The target is a YhcH/YjgK/YiaL family protein from *Anaerobacterium chartisolvens*.

Target sequence: MDKIENAHLYYGMGERIAAGLKFLQQGNMAGMECGRYEIDGCEVYAVVSAYKSQIDEKALFEAHRNYIDIQYIAGGCERIGAAHIGLLKEAKEYDEANDFMLYEGTGDFFVAGQGTFAIFWPHDAHMPGMAEGKPQDVKKVVVKVRV

Starting binder, a minibinder: MKKRIPIPEKNGKYAVLEVTQHDPMMWRGHLYLNGELIRYKRIYKAYFDETLKELLKEMKEAVQ

Predicted structure:
Amino acid sequence: MDKIENAHLYYGMGERIAAGLKFLQQGNMAGMECGRYEIDGCEVYAVVSAYKSQIDEKALFEAHRNYIDIQYIAGGCERIGAAHIGLLKEAKEYDEANDFMLYEGTGDFFVAGQGTFAIFWPHDAHMPGMAEGKPQDVKKVVVKVRV
Amino acid sequence: MKKRIPIPEKNGKYAVLEVTQHDPMMWRGHLYLNGELIRYKRIYKAYFDETLKELLKEMKEAVQ
């Protein structure tokens, strides 16, 4: 994970990753309406959402086989769990139509404050939206980058 | 999307289950008793019916 002002250091990871990061850098993400935004058709797109972070002791890890997630905190703060899928137990069959897999287990949690982004590859299971202390309003942008 | 599922008032108690979706694969369930949040639960698509059933049971128990 890193601060958005350092995103240029990650452009070399790929043209589509760079396009997603540049989208996140261009403006007031905190002020964008919730919804889906195409950056490069289905190859690179962003989803803007707003919610209140919360603790759920039985939350599951999720992963995606066809897309890389760039998760960006535009406002508020949350904890995000991460673990390699090989260290977790599959909870359900892979949902091919939605590119969605659920896992059980434990991982490492980090605090993601405003201006923080994290990149999750298909092998990086993640559990976002957890409260850091008391619940907070979170504005998030998730860039999906096709592998 | 938000949906509210109330239980009619009984003995000065009322409950509402709010189910909110902003991700195609997950909902968030908030159970309120007399306006106070008493339960929060993530409702994954793969476990939707089971989790919703659990929350509805908790809601009914909360107003007894």
């Amino acid at each position: 994970m890193d601060k958005i002002e350092n995103a240029h250091l990650y452009y070399g990871m790929g043209e589509r990753i760079a396009a997603g990061l540049k989208f996140l850098q261009q403006g007031n993400m905190a002020g964008m309406e919730c919804g889906r935004y195409e950056i490069d058709g289905c190859e690179v797109y962003a989803v803007v959402s707003a919610y209140k972070s919360q603790i759920d002791e039985k939350a599951l890890f999720e992963a995606h086989r066809n897309y890389i997630d760039i998760q960006y905190i535009a406002g508020g703060c949350e904890r995000i769990g991460a673990a390699h899928i090989g260290l977790l137990k599959e909870a359900k069959e892979y949902d091919e139509a939605n590119d969605f897999m659920l896992y059980e287990g434990t991982g490492d949690f980090f605090v993601a404050g405003q201006g923080t982004f994290a990149i999750f590859w298909p092998h990086d299971a993640h559990m976002p939206g957890m409260a850091e202390g008391k619940p907070q309003d979170v504005k998030k942008v998730v860039v999906k980058v096709r592998v | 999307m938000k949906k509210r599922i109330p239980i009619p008032e009984k003995n000065g108690k009322y409950a509402v289950l709010e189910v909110t979706q902003h991700d195609p694969m997950m909902w968030r369930g908030h159970l309120y008793l007399n306006g106070e949040l008493i339960r929060y639960k993530r409702i994954y698509k793969a476990y939707f019916d089971e989790t919703l059933k659990e929350l509805l049971k908790e809601m009914k128990e909360a107003v007894q």

Every structure and every effect on binding described here came from structure prediction, and should be read as a reasonable guess rather than a measurement.

### Trial 1: Met25Gln

Met25Gln was computed to be strongly unfavorable against the starting design, which stayed the current lead. Met25 sat in a binder loop, where its side chain packed against the target's Asp95, Asn98 and Phe100. With glutamine, the model no longer placed the binder reliably, so the new contacts are unknown. A likely reason is that glutamine, being polar, was a poorer partner for Phe100 than the greasy methionine.

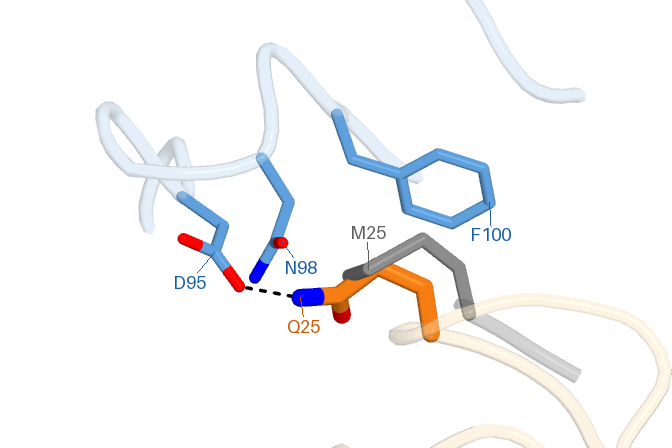
Met25Gln near the target's Asp95, Asn98 and Phe100, with the old side chain in gray, the new one in orange and the target's residues in blue. Only one of the repeated predictions is pictured each time, with dashes for its possible hydrogen bonds; the text follows the consensus of the predictions, so the two can differ.

### Trial 2: Arg28Ala + Tyr44Gly

Computed binding went down sharply with Arg28Ala + Tyr44Gly, and the current lead was kept. Arg28, on strand 3, had packed against the target's Tyr51. Tyr44, on strand 4, had packed against Ala59, Leu60 and Leu102, and its side chain had hydrogen-bonded to the backbone of Leu60. No trustworthy placement came back for the variant. Both changes removed most of a side chain, which probably cost contact area, but the trial cannot say which loss mattered more.

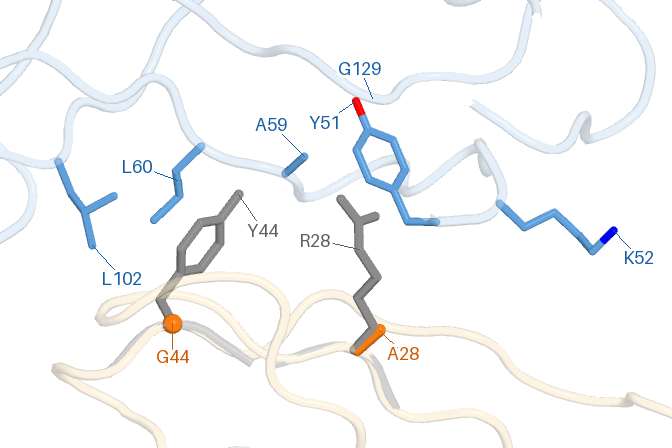
Arg28Ala and Tyr44Gly, with the variant laid onto the earlier design's pose, near the target's Tyr51, Leu60 and Leu102.

### Trial 3: His22Ile + Arg28Phe + Ala46Pro

His22Ile + Arg28Phe + Ala46Pro was far superior by the computed score and became the current lead. On strand 2, Ile22 still packed against the target's Tyr51, and its backbone gained a hydrogen bond to Lys140. On strand 3, Phe28 kept Tyr51 and added Gln54 and Gly129. In a loop, residue 46 exchanged Lys92 for Asp95, Asn98 and Phe100. The whole binder also shifted: Thr20 now reached Tyr51 and Pro24 reached Val47, while Arg42 lost hydrogen bonds to Asp56 and Gly129. The larger nonpolar surface may have helped, though the gain belongs to the three changes together.

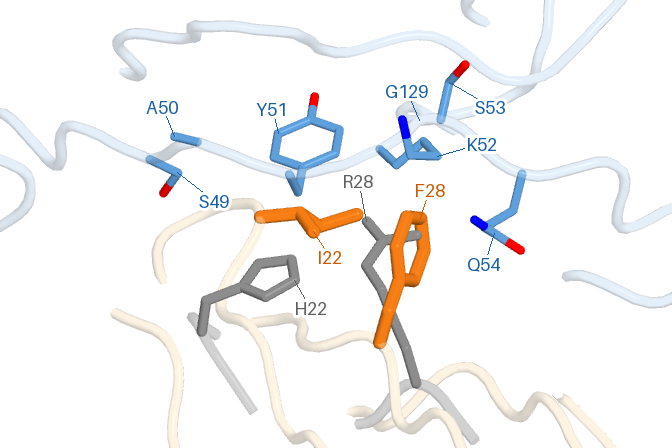
His22Ile and Arg28Phe near the target's Tyr51, Gln54 and Gly129.

### Trial 4: Tyr40Glu + Arg42Tyr

A large predicted loss followed Tyr40Glu + Arg42Tyr, so neither change was carried forward. Both residues lay on strand 4. In the current lead, Tyr40 packed against the target's Gln54 and Asp56 and hydrogen-bonded to Asp56. Arg42 formed a salt bridge with Asp56, packed against Ala59 and hydrogen-bonded to the backbone of Pro128. The variant's position on the target could not be predicted with confidence. The pair put a negative charge near Asp56 and removed a positive one, which plausibly set up repulsion.

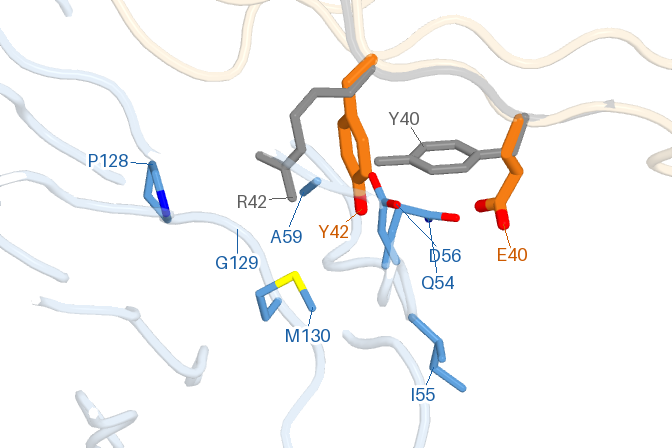
Tyr40Glu and Arg42Tyr, with the variant laid onto the earlier design's pose, near the target's Gln54, Asp56, Ala59 and Pro128.

### Trial 5: Tyr40Phe

Tyr40Phe was computed to be favorable, a plain improvement, and it joined the current lead. On strand 4, Phe40 held the same packing against the target's Gln54 and Asp56 that Tyr40 had, but without the hydroxyl it lost the hydrogen bond to Asp56. The aromatic ring therefore seems to have mattered more here than that bond.

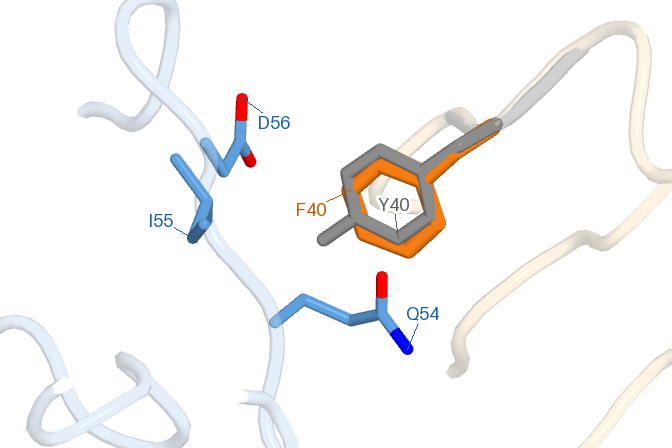
Tyr40Phe near the target's Gln54, Ile55 and Asp56.

### Trial 6: Phe28Arg

Phe28Arg was expected to hurt binding badly, and the current lead kept its phenylalanine. On strand 3, Phe28 packed against the target's Tyr51, Gln54 and Gly129. Once arginine returned, the predicted complex lost its confidence. As the only change, it points to position 28 itself: in this pose, an aromatic side chain probably suited Tyr51 better than a charged one.

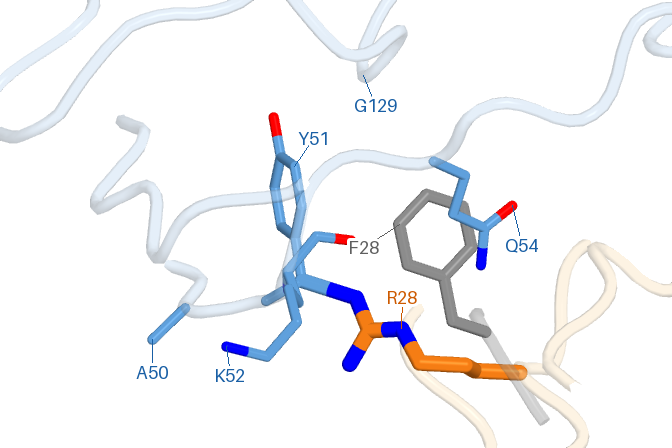
Phe28Arg near the target's Tyr51, Gln54 and Gly129.

### Trial 7: Thr20Trp

By the computed score, Thr20Trp was inferior to the current lead, which was left unchanged. Thr20, on strand 2, packed against the target's Tyr51, and so did Trp20. The listed contacts do not explain the drop. Tryptophan's much greater bulk may have fitted less comfortably, but that is only a guess.

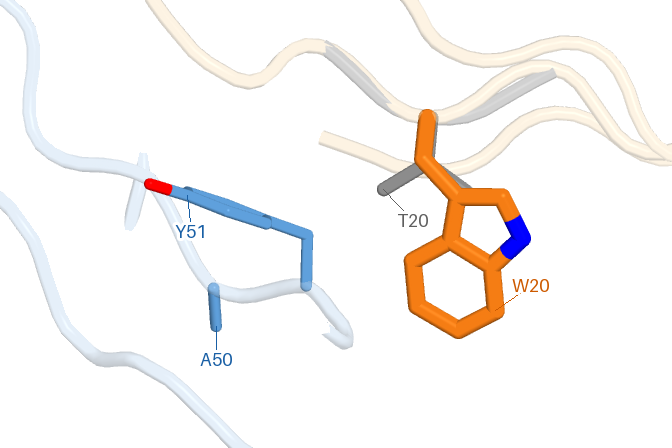
Thr20Trp near the target's Ala50 and Tyr51.

### Trial 8: Phe28Thr + Phe40Arg + Tyr44His

Phe28Thr + Phe40Arg + Tyr44His brought a large predicted loss and was set aside. In the current lead, Phe28 packed against the target's Tyr51, Gln54 and Gly129, and Phe40 against Gln54 and Asp56. Tyr44 packed against Phe100 and Leu102, with its side chain hydrogen-bonded to the backbone of Leu60. The variant had no dependable predicted placement. Three aromatic side chains gave way to smaller or more polar ones, a probable loss of nonpolar contact that cannot be divided among them.

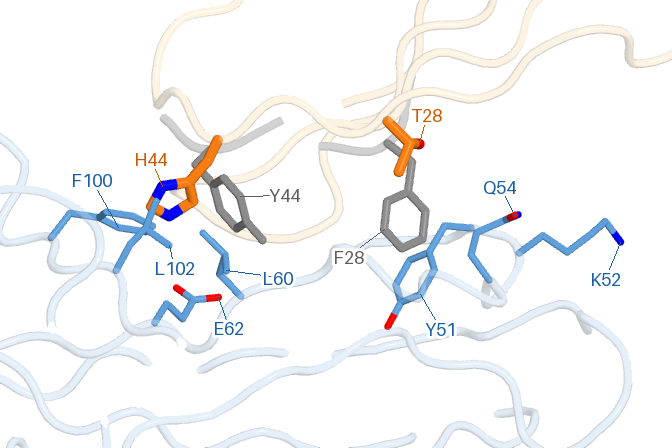
Phe28Thr and Tyr44His, with the variant laid onto the earlier design's pose, near the target's Tyr51, Gln54, Leu60, Phe100 and Leu102.

### Trial 9: Phe28Met + Tyr44Thr

Phe28Met + Tyr44Thr was computed to be unfavorable, and the current lead stood. Met28 kept Phe28's contacts with the target's Tyr51, Gln54 and Gly129. Thr44 still packed against Phe100, but lost Leu102 and the hydrogen bond to the backbone of Leu60. Elsewhere, Ile22 gained a backbone hydrogen bond to Lys140, while Asp23 lost Val142 and Met26 lost Pro128. The smaller threonine may account for part of the decline, although the two changes were not separated.

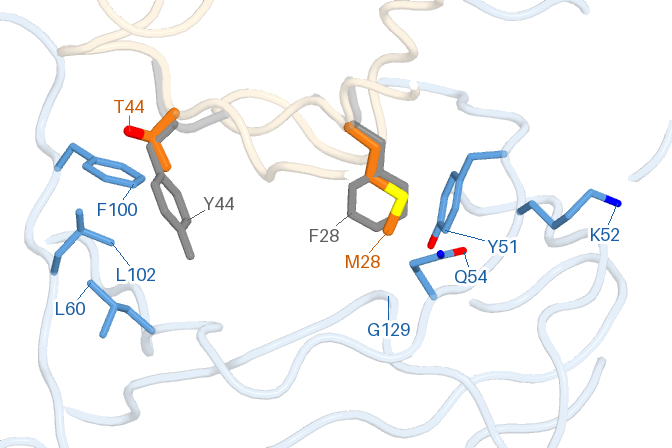
Phe28Met and Tyr44Thr near the target's Tyr51, Gln54, Leu60, Phe100 and Leu102.

### Trial 10: Ile22His + Phe28Arg + Pro46Val

Computed binding fell steeply with Ile22His + Phe28Arg + Pro46Val, and none of the three was kept. Ile22 and Phe28 had both packed against the target's Tyr51, with Phe28 also touching Gln54 and Gly129. Pro46 had packed against Asp95, Asn98 and Phe100. The model could not settle on a placement for the variant. Phe28Arg had been just as harmful alone in trial 6, so this result says little about His22 or Val46.

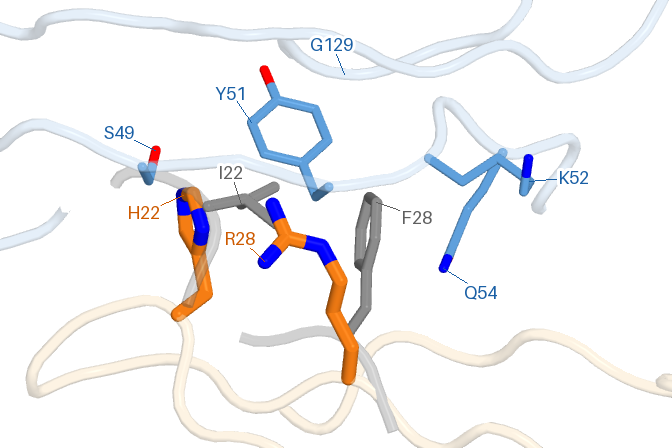
Ile22His and Phe28Arg near the target's Tyr51, Gln54 and Gly129.

### Trial 11: Phe40Ala

Phe40Ala was expected to hurt, by a plain margin, and phenylalanine remained in the current lead. Phe40 packed against the target's Gln54 and Asp56, whereas Ala40 made only slight contact with Gln54. Phe28 picked up Ser53 in the same model. The small alanine side chain probably left too little surface on this part of strand 4.

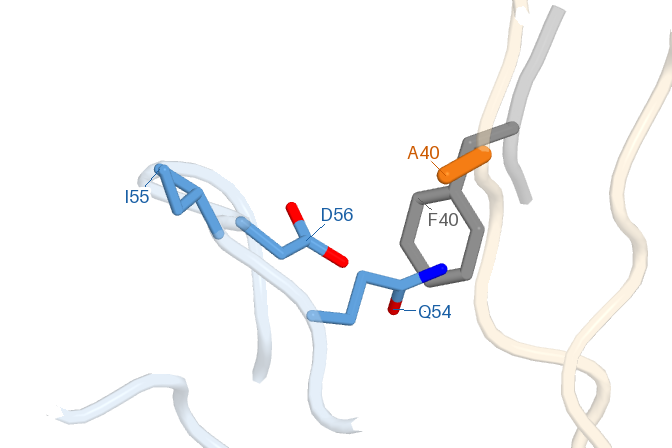
Phe40Ala near the target's Gln54, Ile55 and Asp56.

### Trial 12: Arg42Val

Arg42Val produced a large predicted loss, and the current lead retained its arginine. From strand 4, Arg42 formed a salt bridge with the target's Asp56, packed against Ala59 and hydrogen-bonded to the backbone of Pro128. With valine, confidence in the complex disappeared. Since valine has no charge and cannot form the salt bridge, the loss of that pairing is a reasonable explanation.

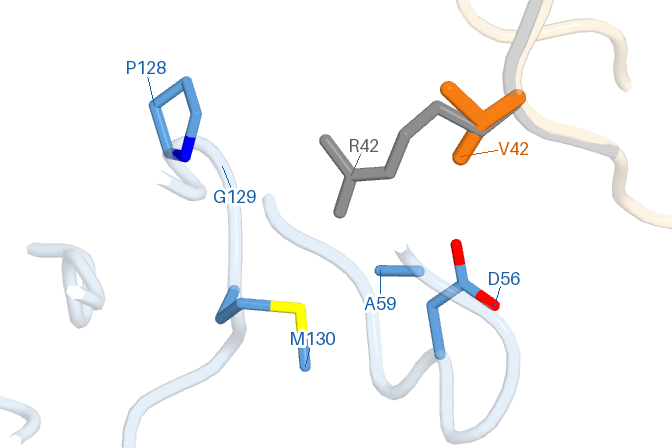
Arg42Val, with the variant laid onto the earlier design's pose, near the target's Asp56, Ala59 and Pro128.

### Trial 13: Phe40Tyr + Lys60Glu

Phe40Tyr + Lys60Glu left computed binding essentially unchanged, and the current lead was retained. Tyr40 packed against the target's Gln54 and Asp56 as Phe40 had, and regained the hydrogen bond to Asp56. Residue 60, on helix 1, had no steady target contact before or after. Met26 newly packed against Glu62. The regained bond brought no visible benefit, so Phe and Tyr may be close to interchangeable here, unless Lys60Glu masked a difference.

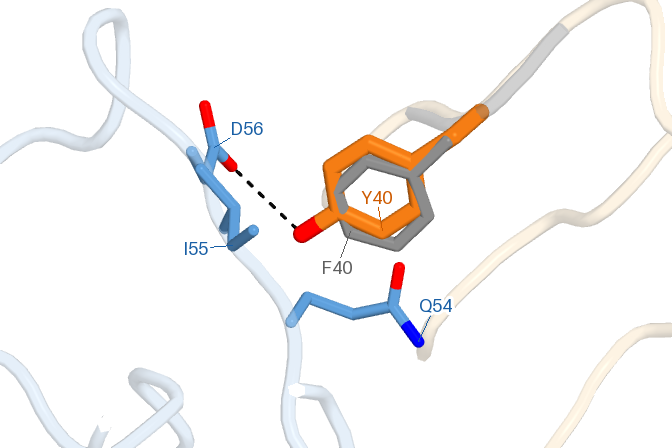
Phe40Tyr near the target's Gln54, Ile55 and Asp56.

### Trial 14: Ile22His + Asp23Asn

Ile22His + Asp23Asn was far inferior by the computed score and was not adopted. Both residues lay on strand 2. His22 kept the target's Tyr51, added packing against Pro128, and hydrogen-bonded to Lys140 and, through its backbone, to Ser49. Asp23 had sat near the like-charged Glu62 and packed against Val142; Asn23 hydrogen-bonded to Glu62 instead. Arg42 and Tyr44 gained packing against Asp56 and Leu60. Meanwhile Pro24 lost Val142 and Lys144, and Met25 lost His64. The new polar contacts would suggest a better result, so the contacts leave the size of the loss unexplained.

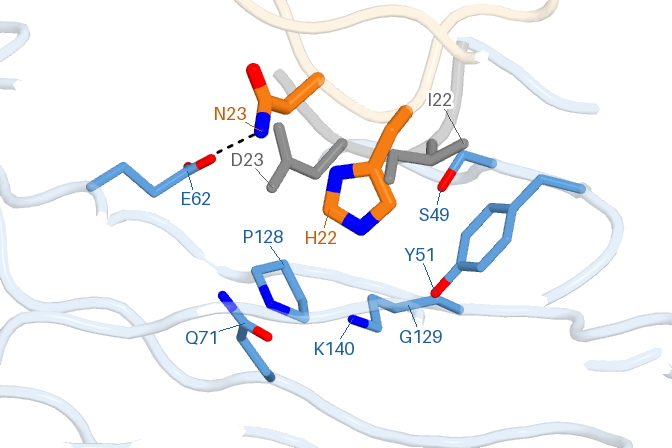
Ile22His and Asp23Asn near the target's Ser49, Tyr51, Glu62, Pro128 and Lys140.

### Trial 15: Phe40Asn

Phe40Asn was computed to be unfavorable, and the current lead did not change. The packing of Phe40 against the target's Gln54 and Asp56 shrank to faint contact with Gln54 and Ile55. Asparagine is smaller and lacks an aromatic ring, so it probably covered this patch poorly.

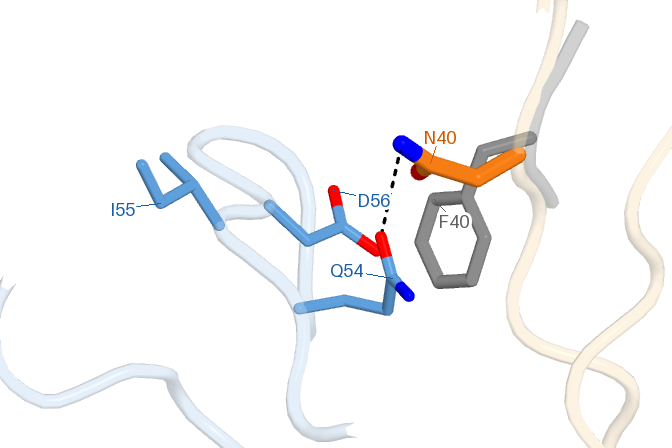
Phe40Asn near the target's Gln54, Ile55 and Asp56.

### Trial 16: His30Arg + Lys57Glu

His30Arg + Lys57Glu gave a plain predicted gain and became the current lead. On strand 3, His30 had packed against and hydrogen-bonded to the target's Gln54. Arg30 kept both contacts, packed against Lys52 as well, and its side chain hydrogen-bonded to the backbone of Lys52 and Ser53. Phe28 lost its contact with Gln54. Residue 57, on helix 1, had no steady target contact in either form. Arginine's longer side chain offers a likely reason, though a contribution from Lys57Glu cannot be excluded.

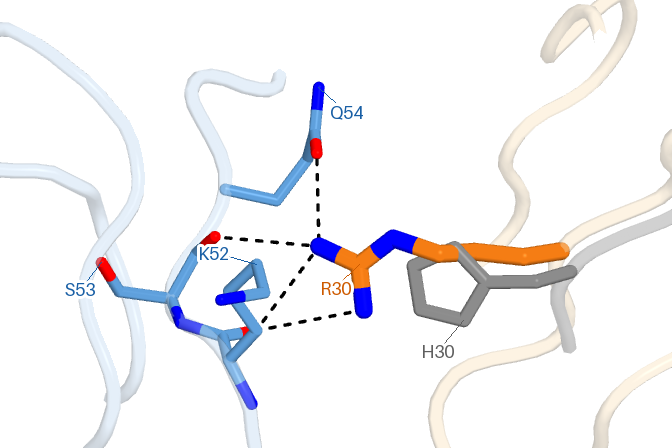
His30Arg near the target's Lys52, Ser53 and Gln54.

### Trial 17: Gln21Ile + Phe40Leu

Gln21Ile + Phe40Leu was expected to hurt binding badly, and the current lead was unaltered. Residue 21, on strand 2, made only light contact with the target in both forms, losing Val47. Leu40 still packed against Gln54 and Asp56. Arg30, however, lost its packing against Lys52 and Gln54 and its hydrogen bond to the backbone of Ser53, while Phe28 gained Gln54 and Arg42 gained packing against Asp56. The weakened Arg30 contacts may be part of the cause, but neither change can be singled out.

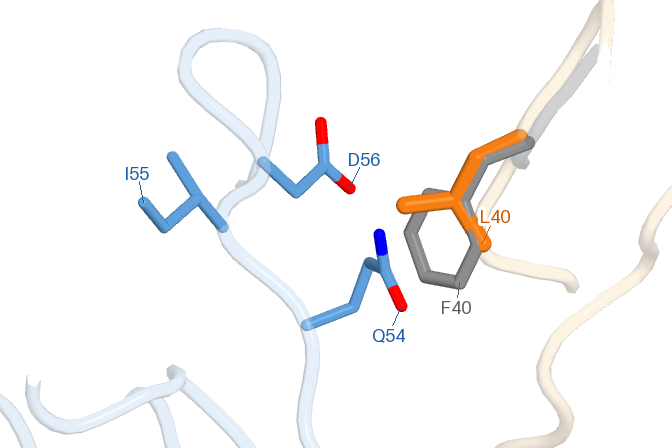
Phe40Leu near the target's Gln54, Ile55 and Asp56.

### Trial 18: Arg30Asp + Tyr47Glu

Computed binding went down with Arg30Asp + Tyr47Glu, and both original residues stayed. Arg30's packing and hydrogen bonds with the target's Lys52, Ser53 and Gln54 dwindled to slight contact between Asp30 and Gln54. In a loop, Glu47 gained a salt bridge with Lys92 but lost Leu102. Met26 gained Glu62 and Phe28 gained Gln54, while Met25 lost His64 and Pro46 lost Asn98. The new salt bridge evidently did not make up for the combined losses, among which the shorter side chain at position 30 may be important.

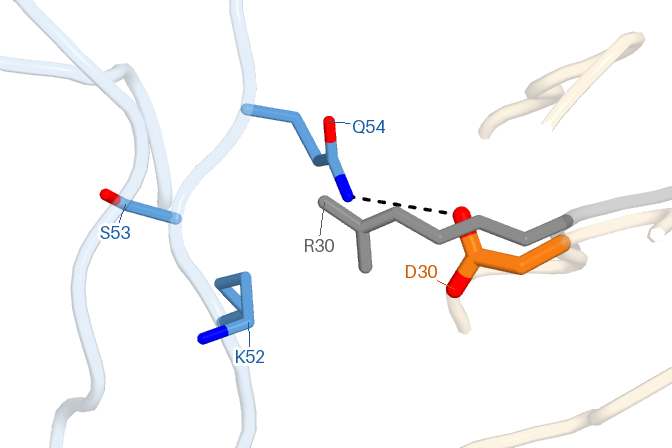
Arg30Asp near the target's Lys52, Ser53 and Gln54.

### Trial 19: Met26Tyr + Arg30Trp + Arg42Phe

Met26Tyr + Arg30Trp + Arg42Phe led to a large predicted loss, leaving the current lead in place. Met26 had packed against the target's Pro128, and Arg30 had bonded with Lys52, Ser53 and Gln54. Arg42 had held its salt bridge with Asp56, its packing against Ala59 and its hydrogen bond to the backbone of Pro128. The variant could not be placed with confidence. Losing two positive charges, one of them paired with Asp56, is a plausible cause, but the shares of the three changes are unknown.

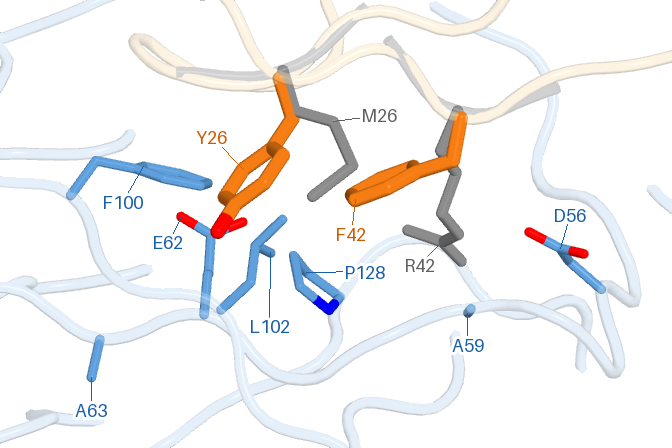
Met26Tyr and Arg42Phe, with the variant laid onto the earlier design's pose, near the target's Asp56, Ala59, Glu62 and Pro128.

### Final design

The best design overall was the lead from trial 16. It carried His22Ile, Arg28Phe, Ala46Pro, Tyr40Phe, His30Arg and Lys57Glu, and was predicted to bind far better than the starting design.

Final binder sequence: MKKRIPIPEKNGKYAVLEVTQIDPMMWFGRLYLNGELIRFKRIYKPYFDETLKELLEEMKEAVQ

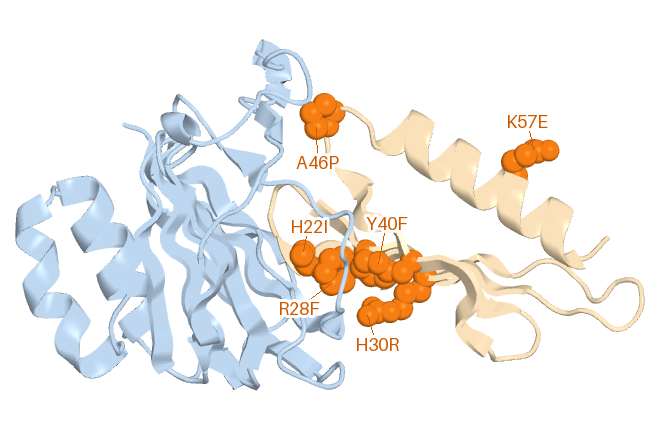
The whole final complex, with the target in pale blue, the binder in pale orange and the side chains that differ from the start as orange spheres.

### What this target wants from a binder

The predictions favored a nonpolar, largely aromatic surface anchored by a few well-placed arginines. The clearest evidence came from single changes. Position 28, facing the target's Tyr51, favored phenylalanine over arginine; methionine kept the contacts but was tested only alongside a change at Tyr44. Position 25 favored methionine over glutamine near Phe100. Position 42 favored arginine, whose charge paired with Asp56, and valine was a poor substitute. Position 40 favored an aromatic ring over Gln54 and Asp56: alanine and asparagine were both worse, while phenylalanine and tyrosine were close. Position 20 favored threonine over tryptophan.

Other preferences are less certain because changes came together. Arginine at position 30 looked useful for reaching Lys52, Ser53 and Gln54. Isoleucine at 22 and proline at 46 belonged to the most successful combination, and tyrosine at 44 was never improved upon, but none of these was isolated.

The predictions advised against giving up the positive charge facing Asp56, shrinking the side chain at position 40, or placing arginine against Tyr51 at position 28. They also cautioned against counting contacts as proof: an added hydrogen bond or salt bridge did not reliably bring a better predicted result.